# Mutating a nanobody against a Flavobacteriia ACB domain-containing protein

The surface this nanobody covers is mostly helical, with a short loop running through it. It belongs to an ACB domain-containing protein from Flavobacteriia, and it mixes methionine, leucine and aromatic side chains with acidic and basic ones.

Target sequence: MSDDSLLKERFNKAVKLALEMDTLPPDIMLEFYAYYKQATKGDDFSFNANQEQDLRSSFKYNAWMQLRGISPKKAQKEYIKLVEKYTNQKIS

Starting nanobody: EVQLVESGGGLVQPGGSLRLSCAASGFLDVSKYSIGWVRRAPGKGEELVARINSFYDLTSYADSVKGRFTISADISKNTAYLQMNSLRVEDTAVYYCAKLSLVGRGSGVRYLYWGQGTLVTVSS

Structure prediction before any mutation:
């Protein structure tokens, strides 16, 4: 199994664990959201360009934009680290 | 008091569609917590068929329903939905909406609150 295939599998496992996490402080929740979006959409910020009705969406969009330039693969690795940290589980 | 109220079940023919609703009230905010749909069928036990966390923009599905069911949320109504398409006889079950939480290291998922359930019957 290639390194890229192993990374994608670990990322998918991390996403499933994140769906089960308890609520966290808002700044940490924004960090999880931002790395997930960078991992899956990269710098495709135009995807949400017309979302301005919800203040929460504005904070989420701004947090994602702060990761501009980080590669999707690097964002996947950072997302996995975040999930491992806050669930106290190792994703292999 | 936190409540989850399921609705939208009924009798439908194979190939049909239904949309289930899960209205949350009290201090439960669907924009912060993961909500799941769990079904129980006679002789089959529990199956977690779909999960959503609207804050993280995450969804997940069981293989048995992937491609046919879609979970979503309307934050303004504090409500989660399960759109069920291409229904099959084996989808017949009581469907429950639940708040999900991970329990400890390596433990399974904990359901902190269940609604009353809504019956879905798929029959010719």
């Amino acid at each position: 199994m290639s390194d890229d295939s192993l990374l994608k599998e670990r990322f998918n496992k991390a996403v499933k664990l994140a769906l089960e996490m308890d609520t966290l402080p808002p700044d940490i929740m924004l960090e999880f959201y931002a790395y997930y979006k960078q991992a899956t959409k990269g710098d495709d910020f135009s995807f949400n360009a017309n979302q301005e009705q919800d203040l929460r969406s504005s904070f989420k969009y701004n947090a994602w934009m702060q990761l501009r330039g980080i590669s999707p693969k690097k964002a996947q690795k950072e997302y996995i680290k975040l999930v491992e940290k806050y669930t106290n589980q190792k994703i292999s | 008091e936190v409540q989850l109220v399921e609705s939208g079940g009924g009798l439908v023919q194979p190939g049909g569609s239904l949309r289930l609703s899960c209205a949350a009230s009290g201090f439960l905010d669907v924009s912060k917590y993961s909500i799941g749909w769990v079904r129980r069928a006679p002789g089959k036990g529990e199956e977690l068929v779909a999960r959503i966390n609207s804050f993280y923009d995450l969804t997940s599905y069981a293989d048995s329903v992937k491609g046919r069911f879609t979970i979503s949320a309307d934050i303004s109504k504090n409500t989660a939905y399960l759109q069920m398409n291409s229904l099959r006889v084996e989808d017949t079950a009581v469907y429950y909406c639940a708040k999900l939480s991970l329990v400890g290291r390596g433990s399974g998922v904990r359901y902190l609150y269940w609604g009353q359930g809504t019956l879905v019957t798929v029959s010719s």

Residues are numbered sequentially along each chain, not by an antibody scheme. However believable they look, the structures and binding effects here are computed predictions, not measurements. Each candidate is built on the best design so far, the incumbent, and compared with it.

1. S101Q lengthens a CDR3 serine that only grazes target E20 and D22. The candidate is expected to bind about as well as the incumbent, so serine stays. Glutamine rests against target D22 and hydrogen bonds to it, but that may merely replace a bond to water.

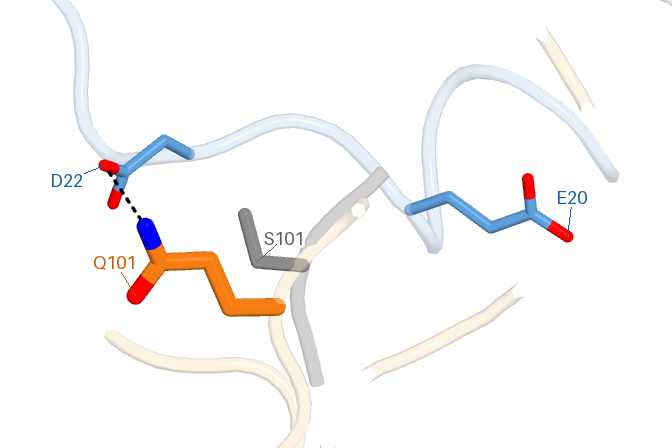
S101Q beside target E20 and D22, with the old side chain gray, the new one orange and target residues blue. The close-ups each come from a single predicted structure, whose polar contacts are dashed; the text follows the consensus of the predictions, so the two can differ.

2. F55I and Y56V replace two CDR2 rings with branched side chains. F55 lies against target M29, L30, Y33, R56 and K60, and Y56 against target M21, M29, F32 and Y33. A weaker binder is expected, and no reliable bound arrangement emerges. The smaller residues probably cover this patch less well, though either could be responsible.

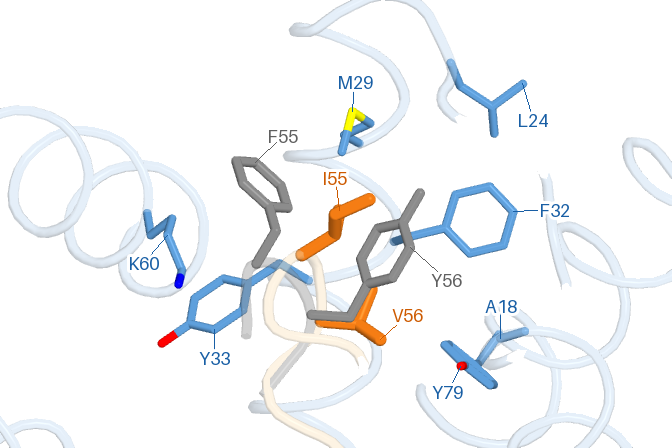
F55I and Y56V laid onto the incumbent's pose, near target M29, F32, Y33 and K60.

3. S31D changes a CDR1 serine that hydrogen bonds to target R56, while Y56D replaces the ring beside target M21, M29 and F32. The pair is expected to make a weaker binder. Its placement is uncertain, but burying a charge among those nonpolar residues would plausibly be costly.

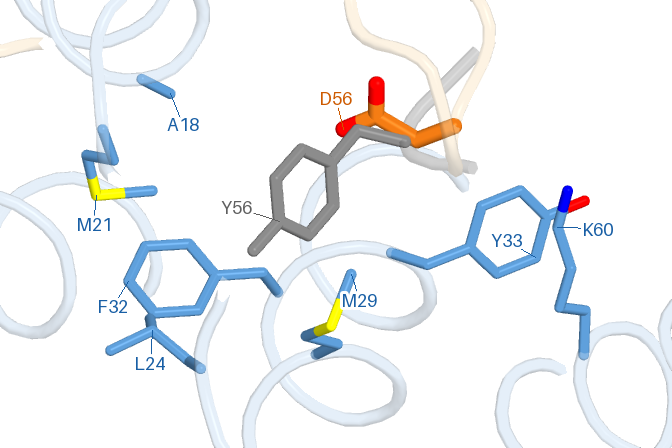
Y56D laid onto the incumbent's pose, near target M21, M29, F32 and Y33.

4. S34P puts proline in CDR1, where serine hydrogen bonds to the backbone of target L19. This is expected to be a weaker binder, with no dependable contacts to inspect. Proline restricts the backbone and lacks an amide hydrogen, so it may distort the base of the loop.

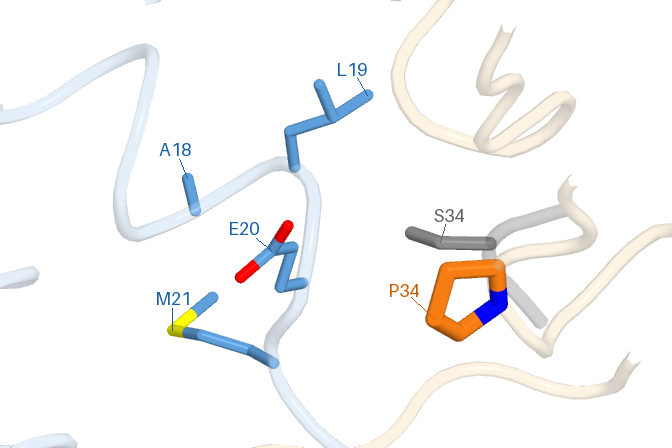
S34P beside target A18, L19, E20 and M21.

5. L58K alters a CDR2 leucine nestled among target V15, A18, L19 and Y36, and V109L enlarges a CDR3 valine touching target E20. The prediction is a weaker binder of uncertain orientation. Lysine's charge in a greasy site is the likelier cause, although neither mutation is tested alone.

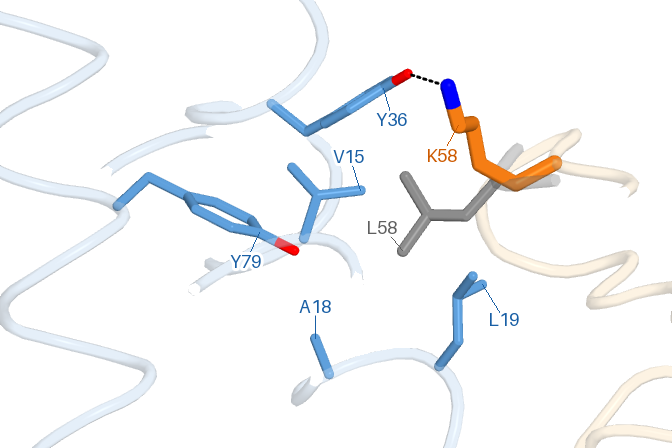
L58K among target V15, A18, L19 and Y36.

6. S31T adds a methyl group to the serine bonded to target R56, and L58H swaps that same nestled leucine for histidine. Binding is expected to weaken. No trustworthy structure shows why, but a polar ring may suit leucine's nonpolar neighbors poorly.

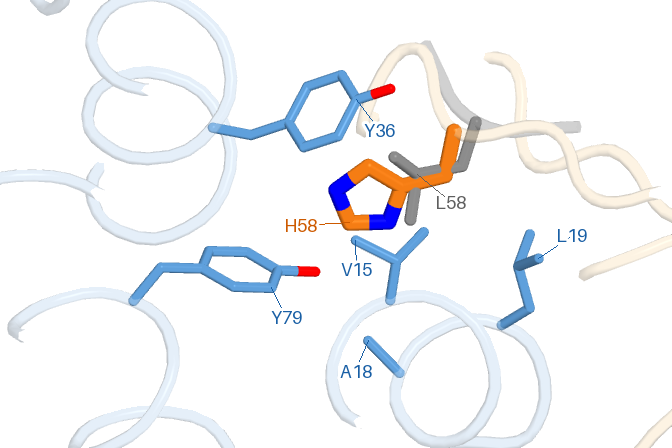
L58H among target V15, A18, L19 and Y36.

7. N53S shortens a CDR2 asparagine that brushes target L19, and F55V removes the ring spanning target M29, L30 and Y33. The candidate is expected to be a weaker binder, and its position is unresolved. Together with candidate 2, this suggests that binder position 55 needs a broad side chain.

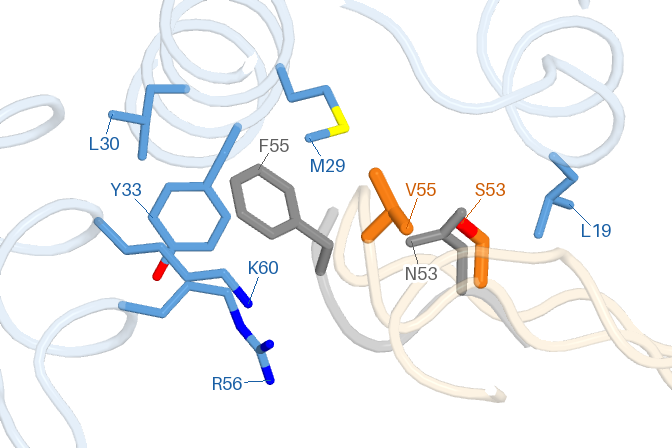
F55V and N53S with target L19, M29, L30 and Y33.

8. D57W exchanges a CDR2 aspartate, salt-bridged to target K37, for tryptophan. The expected result is a weaker binder. The new contacts are unclear, but tryptophan cannot keep the charge pair and may crowd the site.

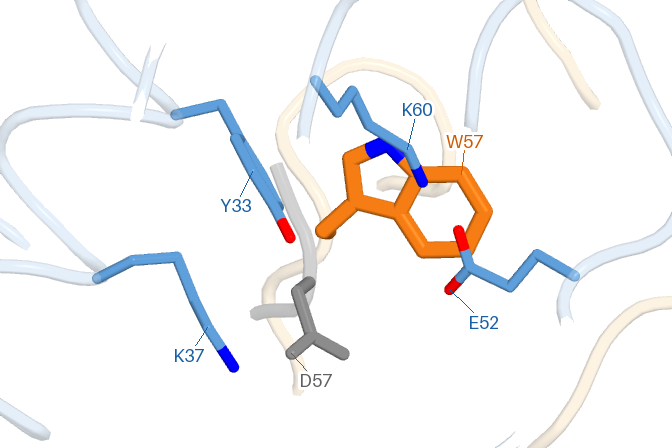
D57W near target Y33, K37, E52 and K60.

9. G104L adds a side chain to a CDR3 glycine with no lasting target contact. Predicted binding is essentially unchanged, and the starting design remains the incumbent. Leucine finds no consistent partner either, while binder L102 loses touch with target T87.

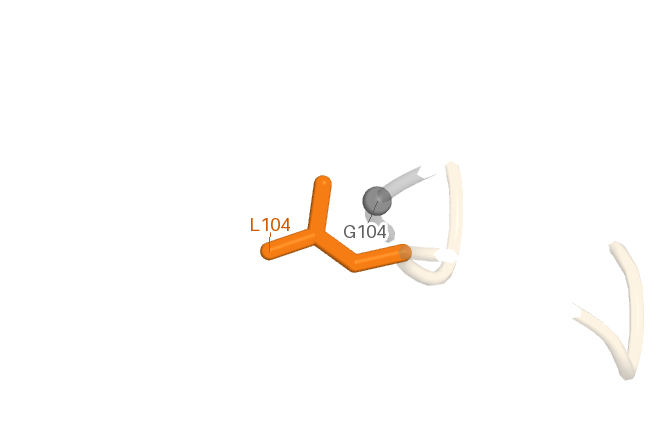
G104L, with no target residue near enough to draw.

10. Y56F removes the hydroxyl from the ring against target M21, M29, F32 and Y33, and R105S trims a CDR3 arginine that has no regular target partner. Together they are expected to give a weaker binder. Without a reliable complex, contacts cannot explain this or single out either mutation.

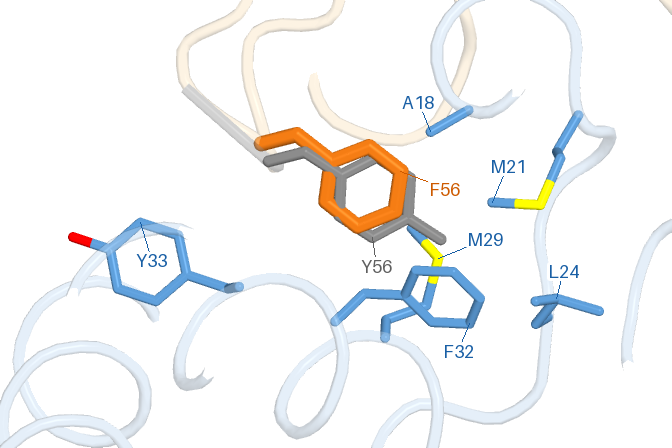
Y56F among target M21, M29, F32 and Y33.

11. N53Y puts a large ring where asparagine only skims target L19. The candidate is expected to be a stronger binder and becomes the incumbent. Tyrosine presses against target L19 and M21 and hydrogen bonds to the backbone of target M21 and D22. Binder K32 also gains a backbone hydrogen bond to target T23 and contact with target M29. The ring seems to fill space that asparagine leaves empty.

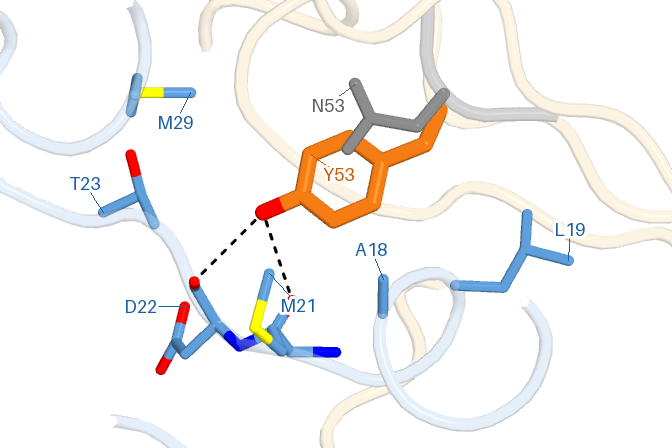
N53Y with target L19, M21, D22, T23 and M29.

12. Y56F returns, now with D57E. Y56 still meets the target's methionines and rings, whereas D57 now only grazes target Y33, Y36, K37 and K60. A stronger binder is expected, and both mutations carry forward. F56 keeps target M21, M29 and F32, while E57 forms a salt bridge with target K37 and both touches and hydrogen bonds to target Y33. Glutamate's extra reach may help, but the pair shares the credit.

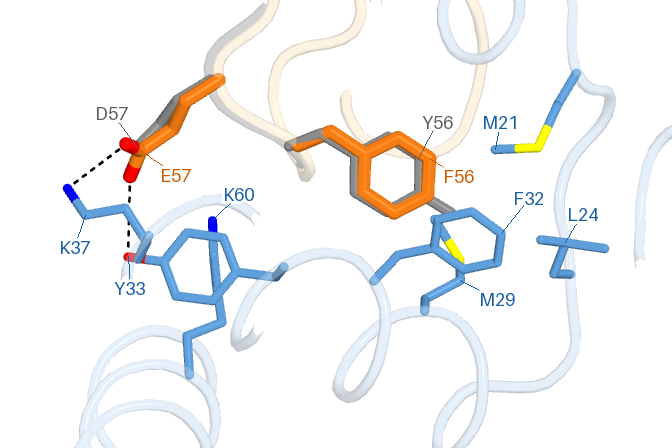
Y56F and D57E with target M21, M29, F32, Y33 and K37.

13. V109N makes the valine resting on target E20 polar. This is expected to be a stronger binder, and it takes over as incumbent. Asparagine hardly contacts target E20, while binder Y53 gains contact with target M29 and loses its bond to the target M21 backbone. Moving a greasy group off a carboxylate may leave the charge better hydrated.

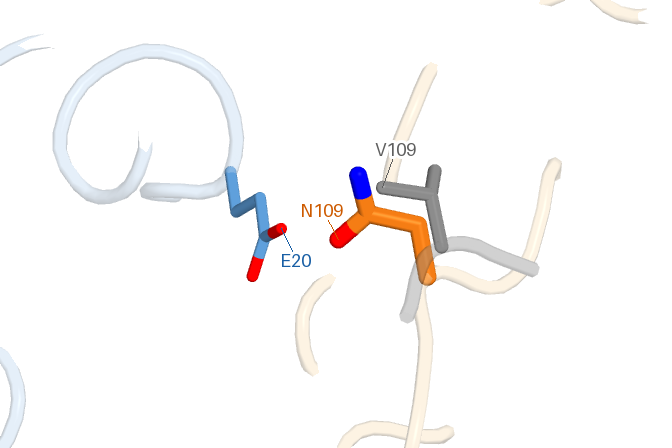
V109N beside target E20.

14. Y53R replaces the ring touching target L19, M21 and M29, and N109T changes the asparagine skimming target E20. The candidate is expected to be a much weaker binder. Yet arginine hydrogen bonds to the backbone of target A18, M21 and D22, and threonine to target E20. Those bonds may not repay burying a charge, especially as binder position 53 loses target M29 and binder F56 loses target M21.

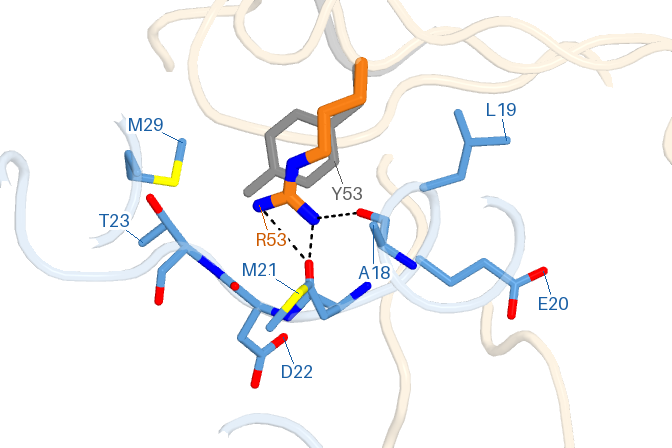
Y53R with target A18, L19, M21, D22 and M29.

15. Y53H shrinks that same ring, and S101G removes a side chain lightly touching target D22. A weaker binder is the expectation. Histidine scarcely reaches target L19 and M29, and binder L58 loses target A18. The lost packing apparently outweighs new salt bridges from binder E57 and K99 to target K60 and D22, respectively.

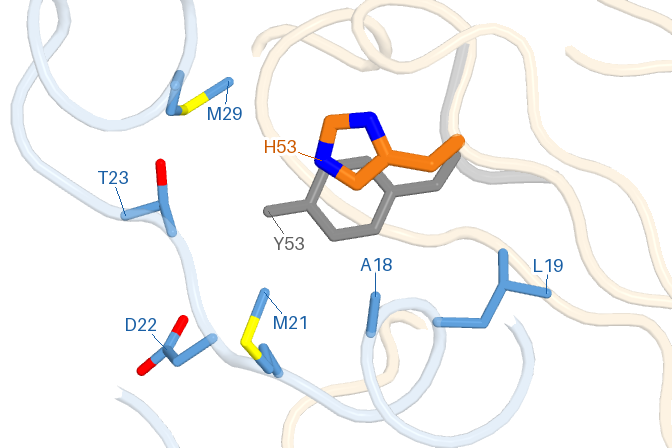
Y53H with target L19, M21, D22 and M29.

16. I52Y enlarges a CDR2 isoleucine in marginal contact with target L19. It is expected to yield a far weaker binder, with no credible placement. Isoleucine may support the loop from within, where tyrosine would disturb the neighboring contact residues.

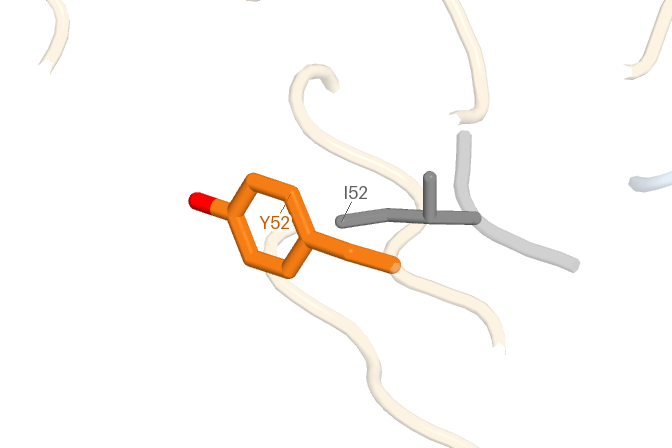
I52Y, with no target residue within drawing distance.

17. Y53K replaces the ring on target L19, M21 and M29, and F56Y restores a hydroxyl beside target M21, M29 and F32. Expected binding is much weaker. Lysine hydrogen bonds to the backbone of target A18 and M21 but packs only against target L19. Binder Y56 loses target M21, and binder K32 its bond to target T23. As with arginine, a cation seems a poor substitute for the ring.

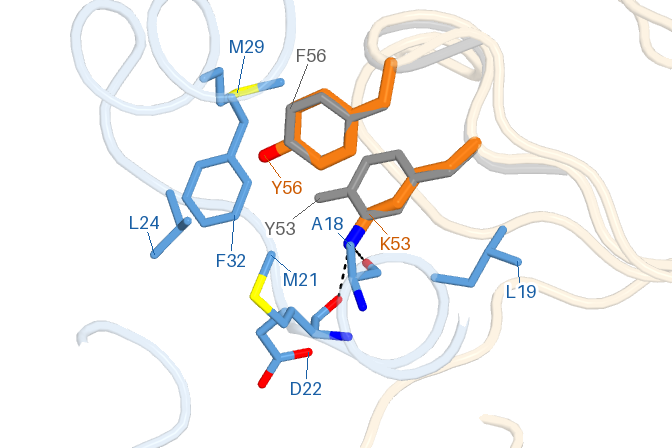
Y53K and F56Y with target A18, L19, M21, M29 and F32.

18. S34G removes the serine bonded to the target L19 backbone, and N109G the asparagine grazing target E20. The candidate is expected to be a stronger binder, and both are kept. G34 just brushes target L19 and M21, and G109 has no stable contact. Binder F56 gains target Y33, binder L100 meets target E20, and binder K99 pairs with target D22, although binder Y53, F55 and L102 lose some contact. The glycines may let the loops settle differently, but their effects cannot be separated.

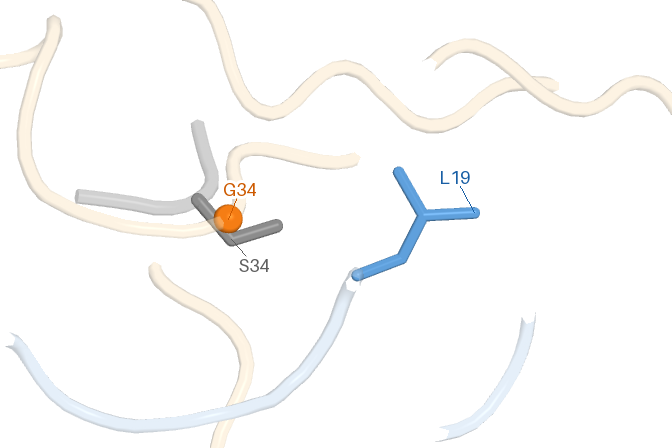
S34G beside target L19.

Candidate 18 is the best design overall. It carries S34G, N53Y, Y56F, D57E and V109G, and is expected to be a much stronger binder than the starting nanobody.

Final sequence: EVQLVESGGGLVQPGGSLRLSCAASGFLDVSKYGIGWVRRAPGKGEELVARIYSFFELTSYADSVKGRFTISADISKNTAYLQMNSLRVEDTAVYYCAKLSLVGRGSGGRYLYWGQGTLVTVSS

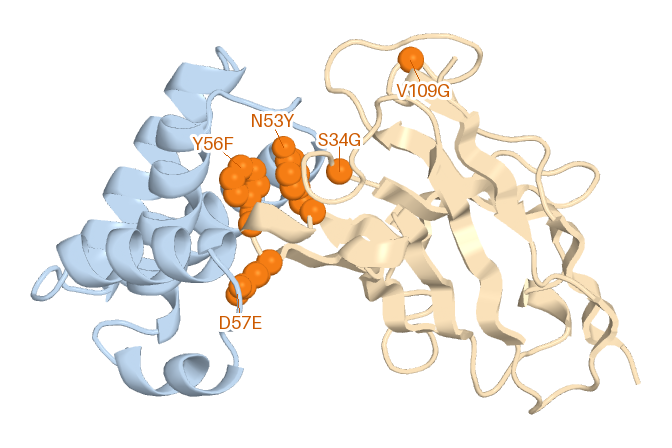
The final complex, with the target pale blue, the binder pale orange and side chains that differ from the start as orange spheres.

Against this target, the predictions favor a nonpolar core built from CDR2. Binder Y53 covers target L19 and M29, rings at binder positions 55 and 56 surround target M29, and binder L58 sits among target V15, A18, L19 and Y36. Complementary charges line the edge: binder E57 meets target K37 and K60, binder D29 meets target R56, binder K99 meets target D22, and binder R51 and R110 meet target E20, which also shares a backbone hydrogen bond with binder L102. Glycines are favored together at binder positions 34 and 109.

On the binder, the predictions argue against proline at 34, tyrosine at 52 and tryptophan at 57. Less directly, because those mutations come in pairs, they also disfavor smaller branched residues at 55 and 56, and charge at 53, 56 or 58. In these models, extra hydrogen bonds do not make up for lost packing in the core.